# A minibinder against an SseB N-terminal domain protein

The surface covered by this binder offered two strand edges, several hydrophobic patches and loops rich in acidic residues. It belonged to an SseB protein N-terminal domain-containing protein from Planctomycetota.

Target sequence: MTFQSHVQALDAAITERNAKEIRSILLGLDFVLINIDDEDEGDGDEESMGALTAEIEDADVLVAFSSEENAGLFVGEMGDLFSEEDEVQGFVVDGETLLEFLPEGFGLLINPETEFKQIIDPDLATEVLELGESE

The 66-residue minibinder paired a strand with each edge and laid two helices against the neighbouring surface.

Starting sequence: SVNVRIKLLPLPDEIIRMIKSGGSEKRRFMVFKVNKKKKDAGLSKKERRKILEDRLAKFLEEILNR

Here is the predicted structure of the unmutated complex.
């Protein structure tokens, strides 16, 4: 419903590196994470429940979608590149859970392969997480 | 050029339990359909991951060139 207005506000907050505003916006959203497995590494018999991340240069980012529609666009376009099946599992979490899940030192890549794409680098994401510690 | 590698980040057991026990709008599993017409039967999983990584790299270069 309010996704479009939050995209513009989040983009401005990221540009200004305003960690407080970023945190406020993220906490007001729900996110979708995309499951991938790592079957080429092991025996492939134990399903790990894991989220898609990417290493970009020397930084890791968690891939997240701020709507089911954007996640669906990504999977529809890209899912054949990481799944043998016709379907890909996703996980819906709220913003609080997303920030709790986000590992130390990770940034966020939001809505890749859409016009709404945004990136929060690891240093800025760390500032966002540190604000939660002072609450 | 941007170099990208995709990785799996294991979910903590607590998060898994919250999702499995939730059943609420805020925490749930869901399923998305894959567009099968792009699948290449001749490529290995590793080769397909490489293609995904190159696509994301190109995508991220566009962000940097805004």
């Amino acid at each position: 419903m309010t996704f479009q207005s939050h995209v513009q506000a989040l983009d401005a907050a990221i540009t200004e590196r305003n960690a407080k505003e970023i945190r406020s916006i993220l906490l007001g959203l729900d996110f979708v994470l995309i499951n991938i497995d790592d079957e080429d590494e092991g025996d492939g018999d134990e399903e790990s429940m894991g989220a898609l991340t990417a290493e970009i240069e020397d930084a890791d980012v968690l891939v997240a979608f701020s709507s089911e529609e954007n996640a669906g666009l990504f999977v529809g376009e890209m899912g054949d590149l990481f799944s043998e099946e016709d379907e890909v599992q996703g996980f819906v979490v709220d913003g609080e859970t997303l920030l709790e899940f986000l590992p130390e030192g990770f940034g966020l890549l939001i809505n890749p392969e859409t016009e709404f794409k945004q990136i929060i680098d690891p240093d800025l994401a760390t500032e966002v997480l540190e604000l939660g510690e002072s609450e | 050029s941007v170099n990208v590698r995709i990785k799996l980040l294991p979910l903590p057991d607590e998060i898994i339990r919250m999702i499995k026990s939730g059943g609420s709008e805020k925490r749930r599993f869901m399923v998305f359909k894959v567009n099968k017409k792009k699948k290449d039967a001749g490529l290995s999983k590793k080769e397909r991951r490489k293609i995904l990584e190159d696509r994301l790299a190109k995508f991220l270069e566009e962000i940097l060139n805004r």

All structures and binding effects here were computed and would need confirming by experiment. Each step mutated the template, the best design up to that point. Mutations always refer to the binder, and target residues are identified as such.

## Step 1: R27M/R48E/L52F

R27 grazed target V92. In the second helix, R48 formed a salt bridge with target E84, and L52 rested against target M78, L81 and F82. The variant ranked lower and could not be placed reliably on the target. An acid facing an acidic loop, or a ring crowding the patch, may have been responsible.

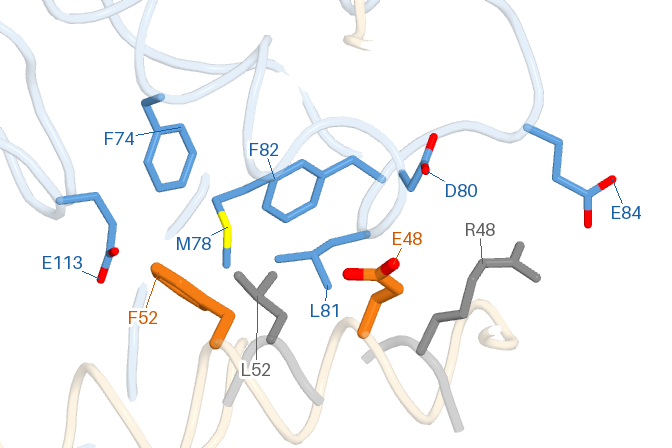
L52F and R48E, with old side chains in gray and new in orange, near target M78, D80, L81, F82 and E84 in blue. These views use one predicted model apiece and draw its polar contacts as dashes; the discussion ignores those that don't recur across predictions.

## Step 2: R5S/K36V

R5, in the first strand, formed a salt bridge with target E55, as loop residue K36 did with target D86. Predicted affinity fell. S5 kept the backbone pairing and V36 touched target S83, but both bridges were gone, suggesting a cost to removing positive charge here.

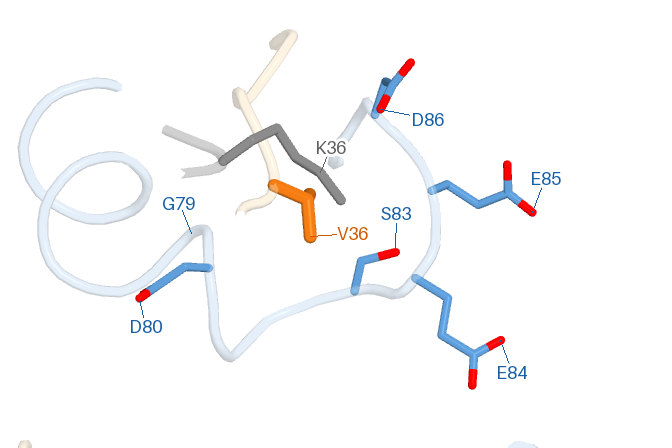
K36V beside target D80, S83, E84, E85 and D86.

## Step 3: M30H

M30, in the second strand, lay against target E68 and V92 and paired with the backbone of target G90. The mutation was predicted to be deleterious. No dependable binding arrangement emerged; a rigid, polar ring probably suited this site poorly.

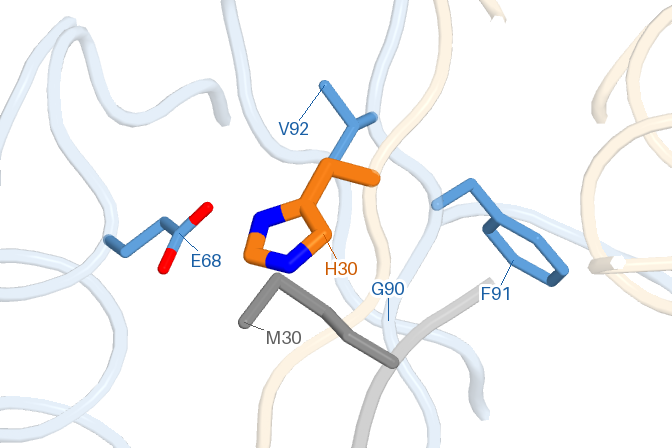
M30H, laid onto the earlier design's pose, near target E68, G90, F91 and V92.

## Step 4: R27A/M30V/K33R

Along the second strand, R27 brushed target V92, M30 touched target E68 and V92, and K33 formed a salt bridge with target E87. This variant ranked higher and became the template. V30 fitted against target G90 and V92, A27 and R33 made only glancing contacts, and binder K26 gained bridges to target D94 and E96. Valine's preference for strands may have helped, although no mutation was tested alone.

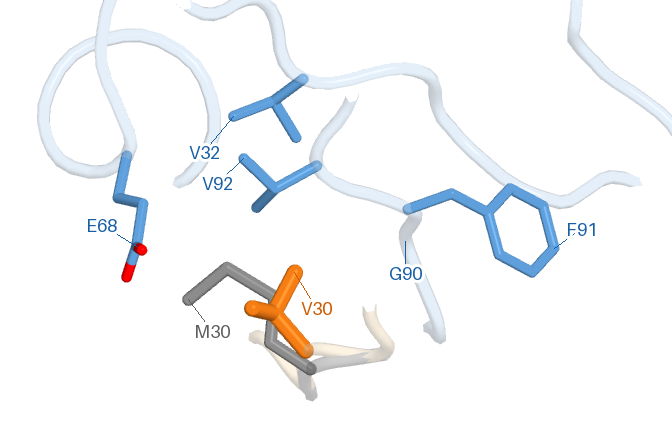
M30V among target V32, E68, G90 and V92.

## Step 5: R28L/V30M

R28 formed a salt bridge with target E68 and paired with target V92, which binder V30 also touched. The variant was predicted to bind far worse and had no convincing placement. Since the starting design had accommodated M30, loss of the arginine was the likelier cause.

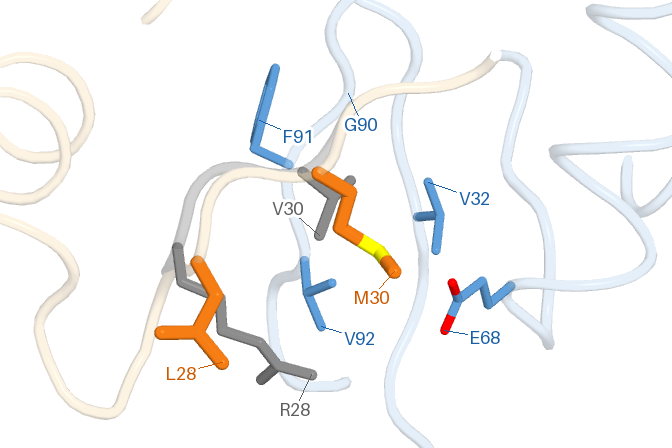
V30M and R28L opposite target E68, G90, F91 and V92.

## Step 6: I6M/F29W

I6, in the first strand, contacted target L52, while F29, in the second, leaned on target Q89. The pair ranked lower. Both contacts survived and M6 also reached target F82, but binder R49 lost its hold on target I36 and D37. Contacts at the mutated sites did not explain the decline.

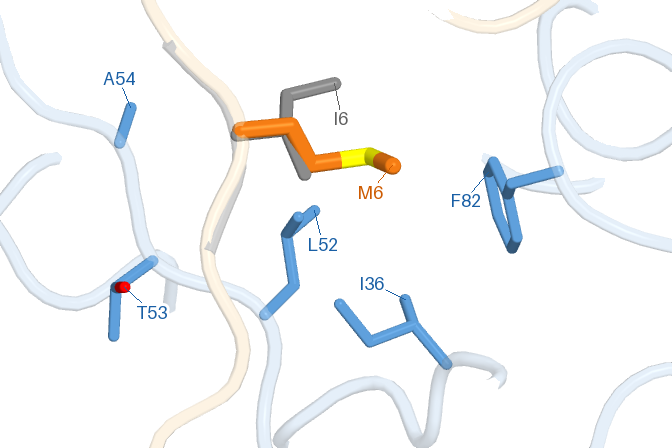
I6M near target I36, L52 and F82.

## Step 7: L8Q

L8, in the first strand, sat against target I36, D37 and G50. Predicted affinity rose, and the mutation was carried forward. Q8 nestled against target I36, D38 and G50 and added a hydrogen bond to the backbone of target I36. Glutamine apparently suited this partly polar site because it could fill the space while satisfying a backbone group.

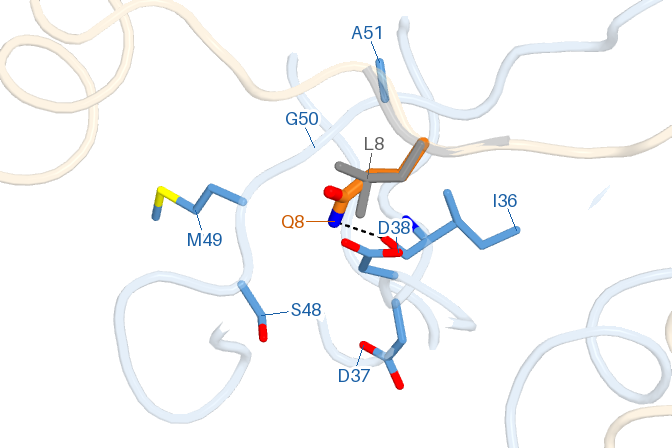
L8Q beside target I36, D37, D38 and G50.

## Step 8: D40Y/L60V

Loop residue D40 had no lasting contact, and L60, in the second helix, touched target I56 and L109. The combination was predicted to be beneficial and entered the template. Y40 lay against target D80 and L81, whereas V60 retained only target I56. Replacing an acid with a ring near an acidic surface plausibly helped, but the two effects were not separated.

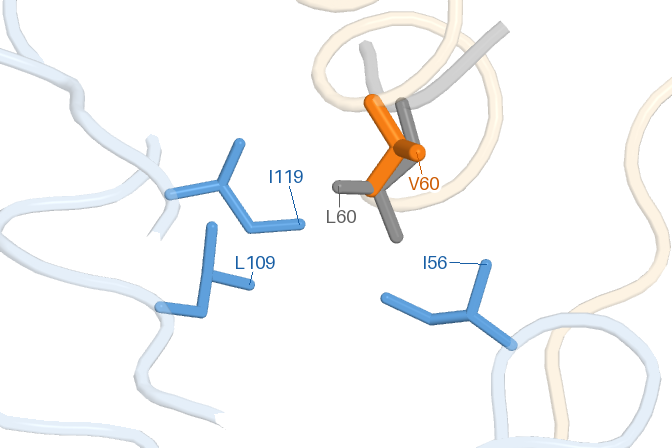
L60V facing target I56, L109 and I119.

## Step 9: V4Y

V4, in the first strand, only skimmed target A54, E55 and I56. Predicted affinity fell sharply. Y4 pressed against target I56, but neighbouring binder N3 lost a hydrogen bond to target E57. The bulky ring may have disturbed the end of the strand, though the contacts hardly accounted for so large a drop.

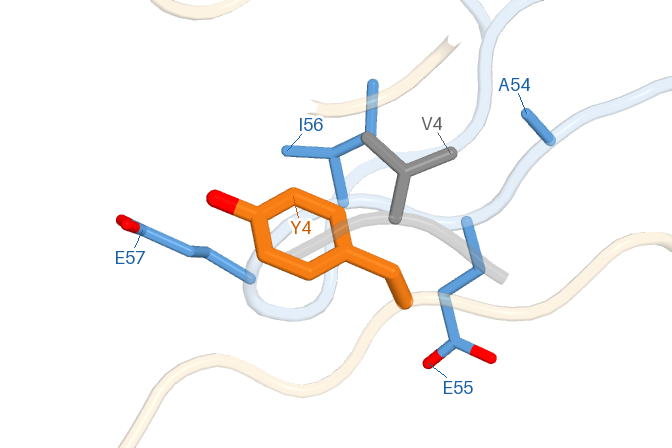
V4Y alongside target A54, E55, I56 and E57.

## Step 10: Y40M/F59Y/I63Q

Y40 covered target D80 and L81. In the second helix, F59 touched target E113 and K117, and I63 spanned target K117 to I119. The variant was predicted to bind worse. M40 kept its partners, but Y59 held only target K117 and Q63 only target I119, suggesting that a more polar helix face packed less well.

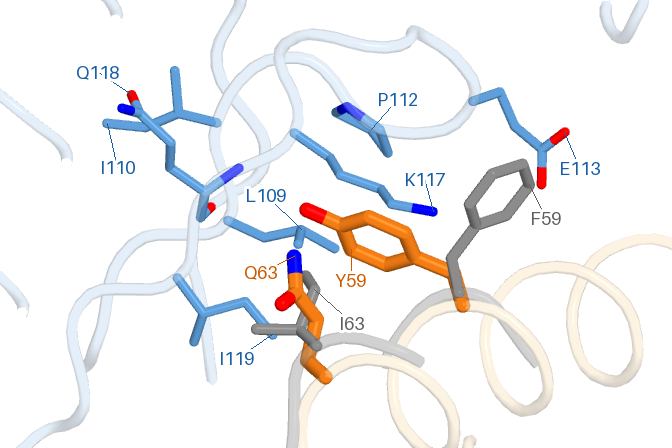
F59Y and I63Q near target E113, K117, Q118 and I119.

## Step 11: R5G/F32W/K36R

R5 paired with the backbone of target E55, and K36 now formed a salt bridge with target D80. F32 occupied a pocket lined by target V32, I34, E68, A71, G72 and V75. Together the mutations ranked lower. G5 and R36 preserved their contacts, while W32 extended toward target V88, Q89 and G90, and binder N35 lost its hydrogen bonds to target G76. The larger ring may have displaced the adjoining loop, or glycine may have loosened the first strand.

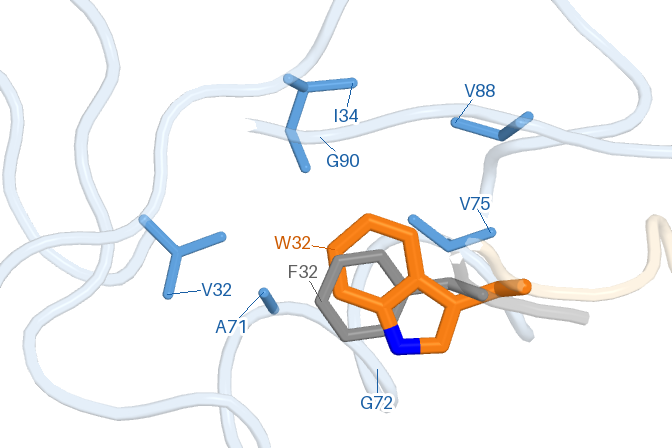
F32W among target V32, I34, A71, V75 and V88.

## Step 12: F29P/F59I

F29 contacted target M49, Q89 and F91, and F59 rested on target E113 and K117. Predicted to bind far better, this variant became the template. I59 added target P112, and binder R66 gained a hydrogen bond to the backbone of target K117, whereas P29 made little contact. Isoleucine may have seated the helix better, and proline may have stiffened the strand; neither could be credited alone.

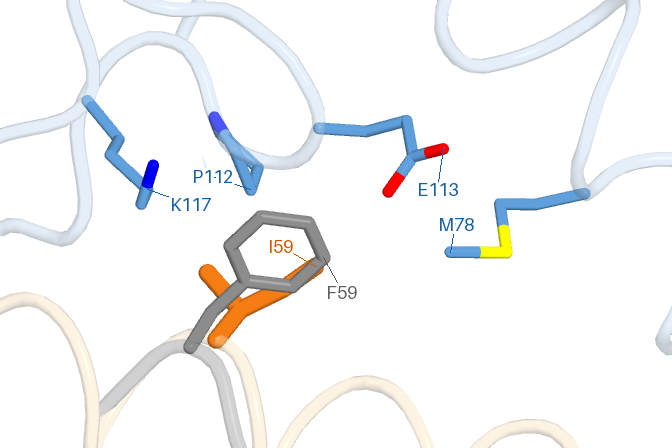
F59I beside target M78, P112, E113 and K117.

## Step 13: R5L/K26G/F32L

R5 and K26 made backbone hydrogen bonds with target E55 and D94, respectively, while F32 filled its pocket. The set was predicted to be deleterious. The backbone bonds persisted, but L32 packed against only target A71 and V75, probably leaving the pocket underfilled.

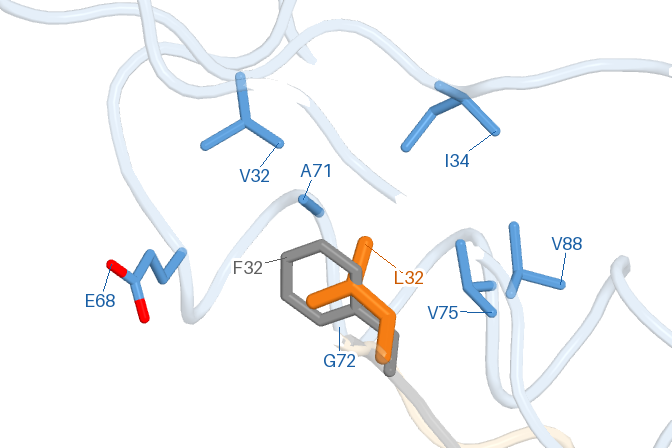
F32L among target V32, I34, A71, G72 and V75.

## Step 14: R28Q/F32A

In the second strand, R28 supplied the salt bridge to target E68 and F32 the pocket's aromatic ring. Predicted affinity fell. Q28 retained just its backbone pairing with target V92, and the A32 side chain reached only target V75. Lost charge pairing and an emptied pocket could both have contributed.

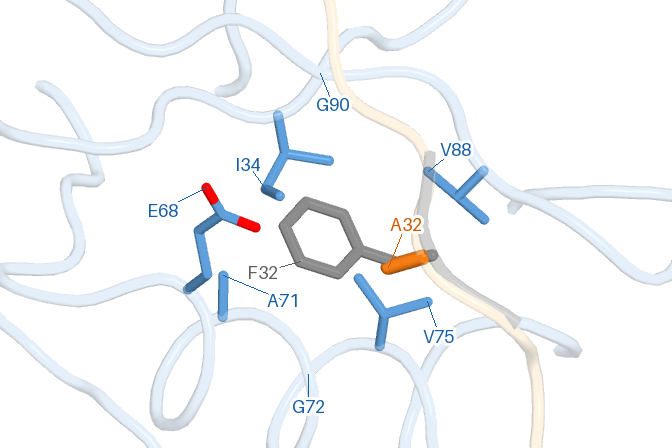
F32A facing target I34, E68, A71 and V75.

## Step 15: P10I/A27I/L52V

Strand residues P10 and A27 had only marginal contacts, whereas L52 met target M78, L81 and F82. This variant ranked lower. I10 stayed peripheral and I27 reached target V93 and F101, but V52 lost target F82, and binder Q8 lost hydrogen bonds to target I36 and S48. Those losses presumably outweighed the added packing.

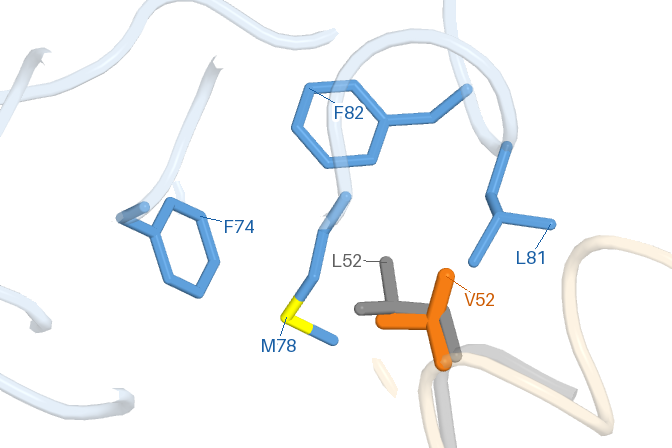
L52V near target F74, M78, L81 and F82.

## Step 16: R5K/I19V

R5 paired with the backbone of target E55, and I19, in the first helix, touched target M49 and F91. The mutations were predicted to be neutral, and the template stayed unchanged. K5 and V19 reproduced those contacts, consistent with conservative exchanges.

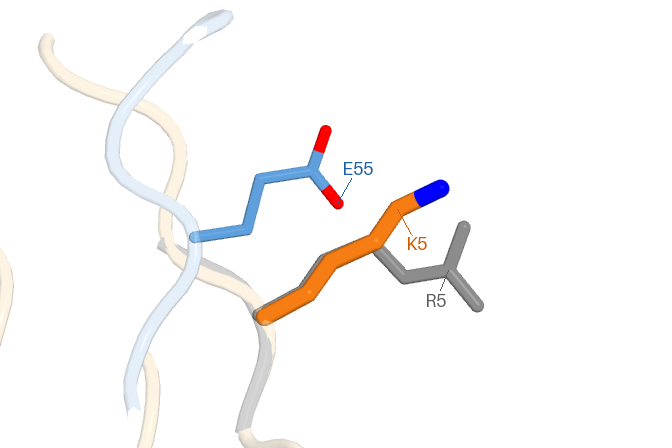
R5K beside target E55.

## The final design and the target's preferences

The best design came from step 12. It carried L8Q/R27A/F29P/M30V/K33R/D40Y/F59I/L60V, ranked far higher than the start and had a confidently predicted interface.

Final sequence: SVNVRIKQLPLPDEIIRMIKSGGSEKARPVVFRVNKKKKYAGLSKKERRKILEDRLAKIVEEILNR

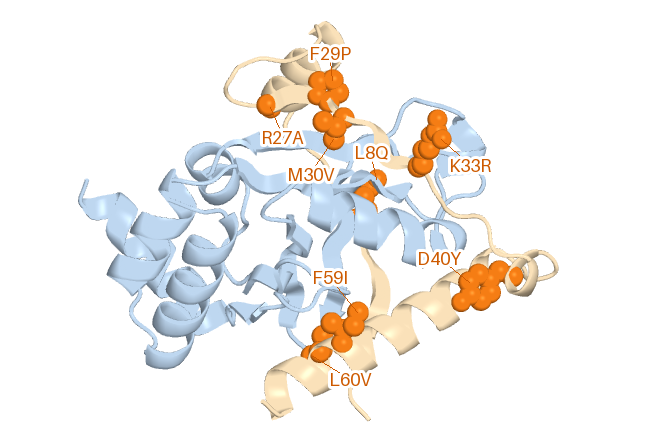
The final complex, with the target in pale blue, the binder in pale orange and side chains that differ from the start as orange spheres.

The predictions favored a binder that paired its backbone with both strand edges, around target A51 to E55 and V88 to V92. On the first binder strand, they favored a compact valine at 4 and a hydrogen-bonding glutamine at 8, with L9 and nearby L11 covering target F101. On the second, the best design had arginine at 28 opposite target E68, valine at 30 and phenylalanine in the pocket at 32. Every variant with a larger or smaller residue at 32 ranked lower, although each carried other mutations.

In the second helix, the preferred face was aliphatic, with L52 reaching target F82 and I59 and I63 lying against target K117. Binder K36, R48 and R55 complemented the surrounding acids, and Y40 covered target L81. P29 with I59, and Y40 with V60, were supported only as pairs.

The predictions argued most directly against tyrosine at 4 and histidine at 30. Combined mutations also cautioned against removing positive charge at 28, 36 or 48, resizing L52, or making positions 59 and 63 more polar.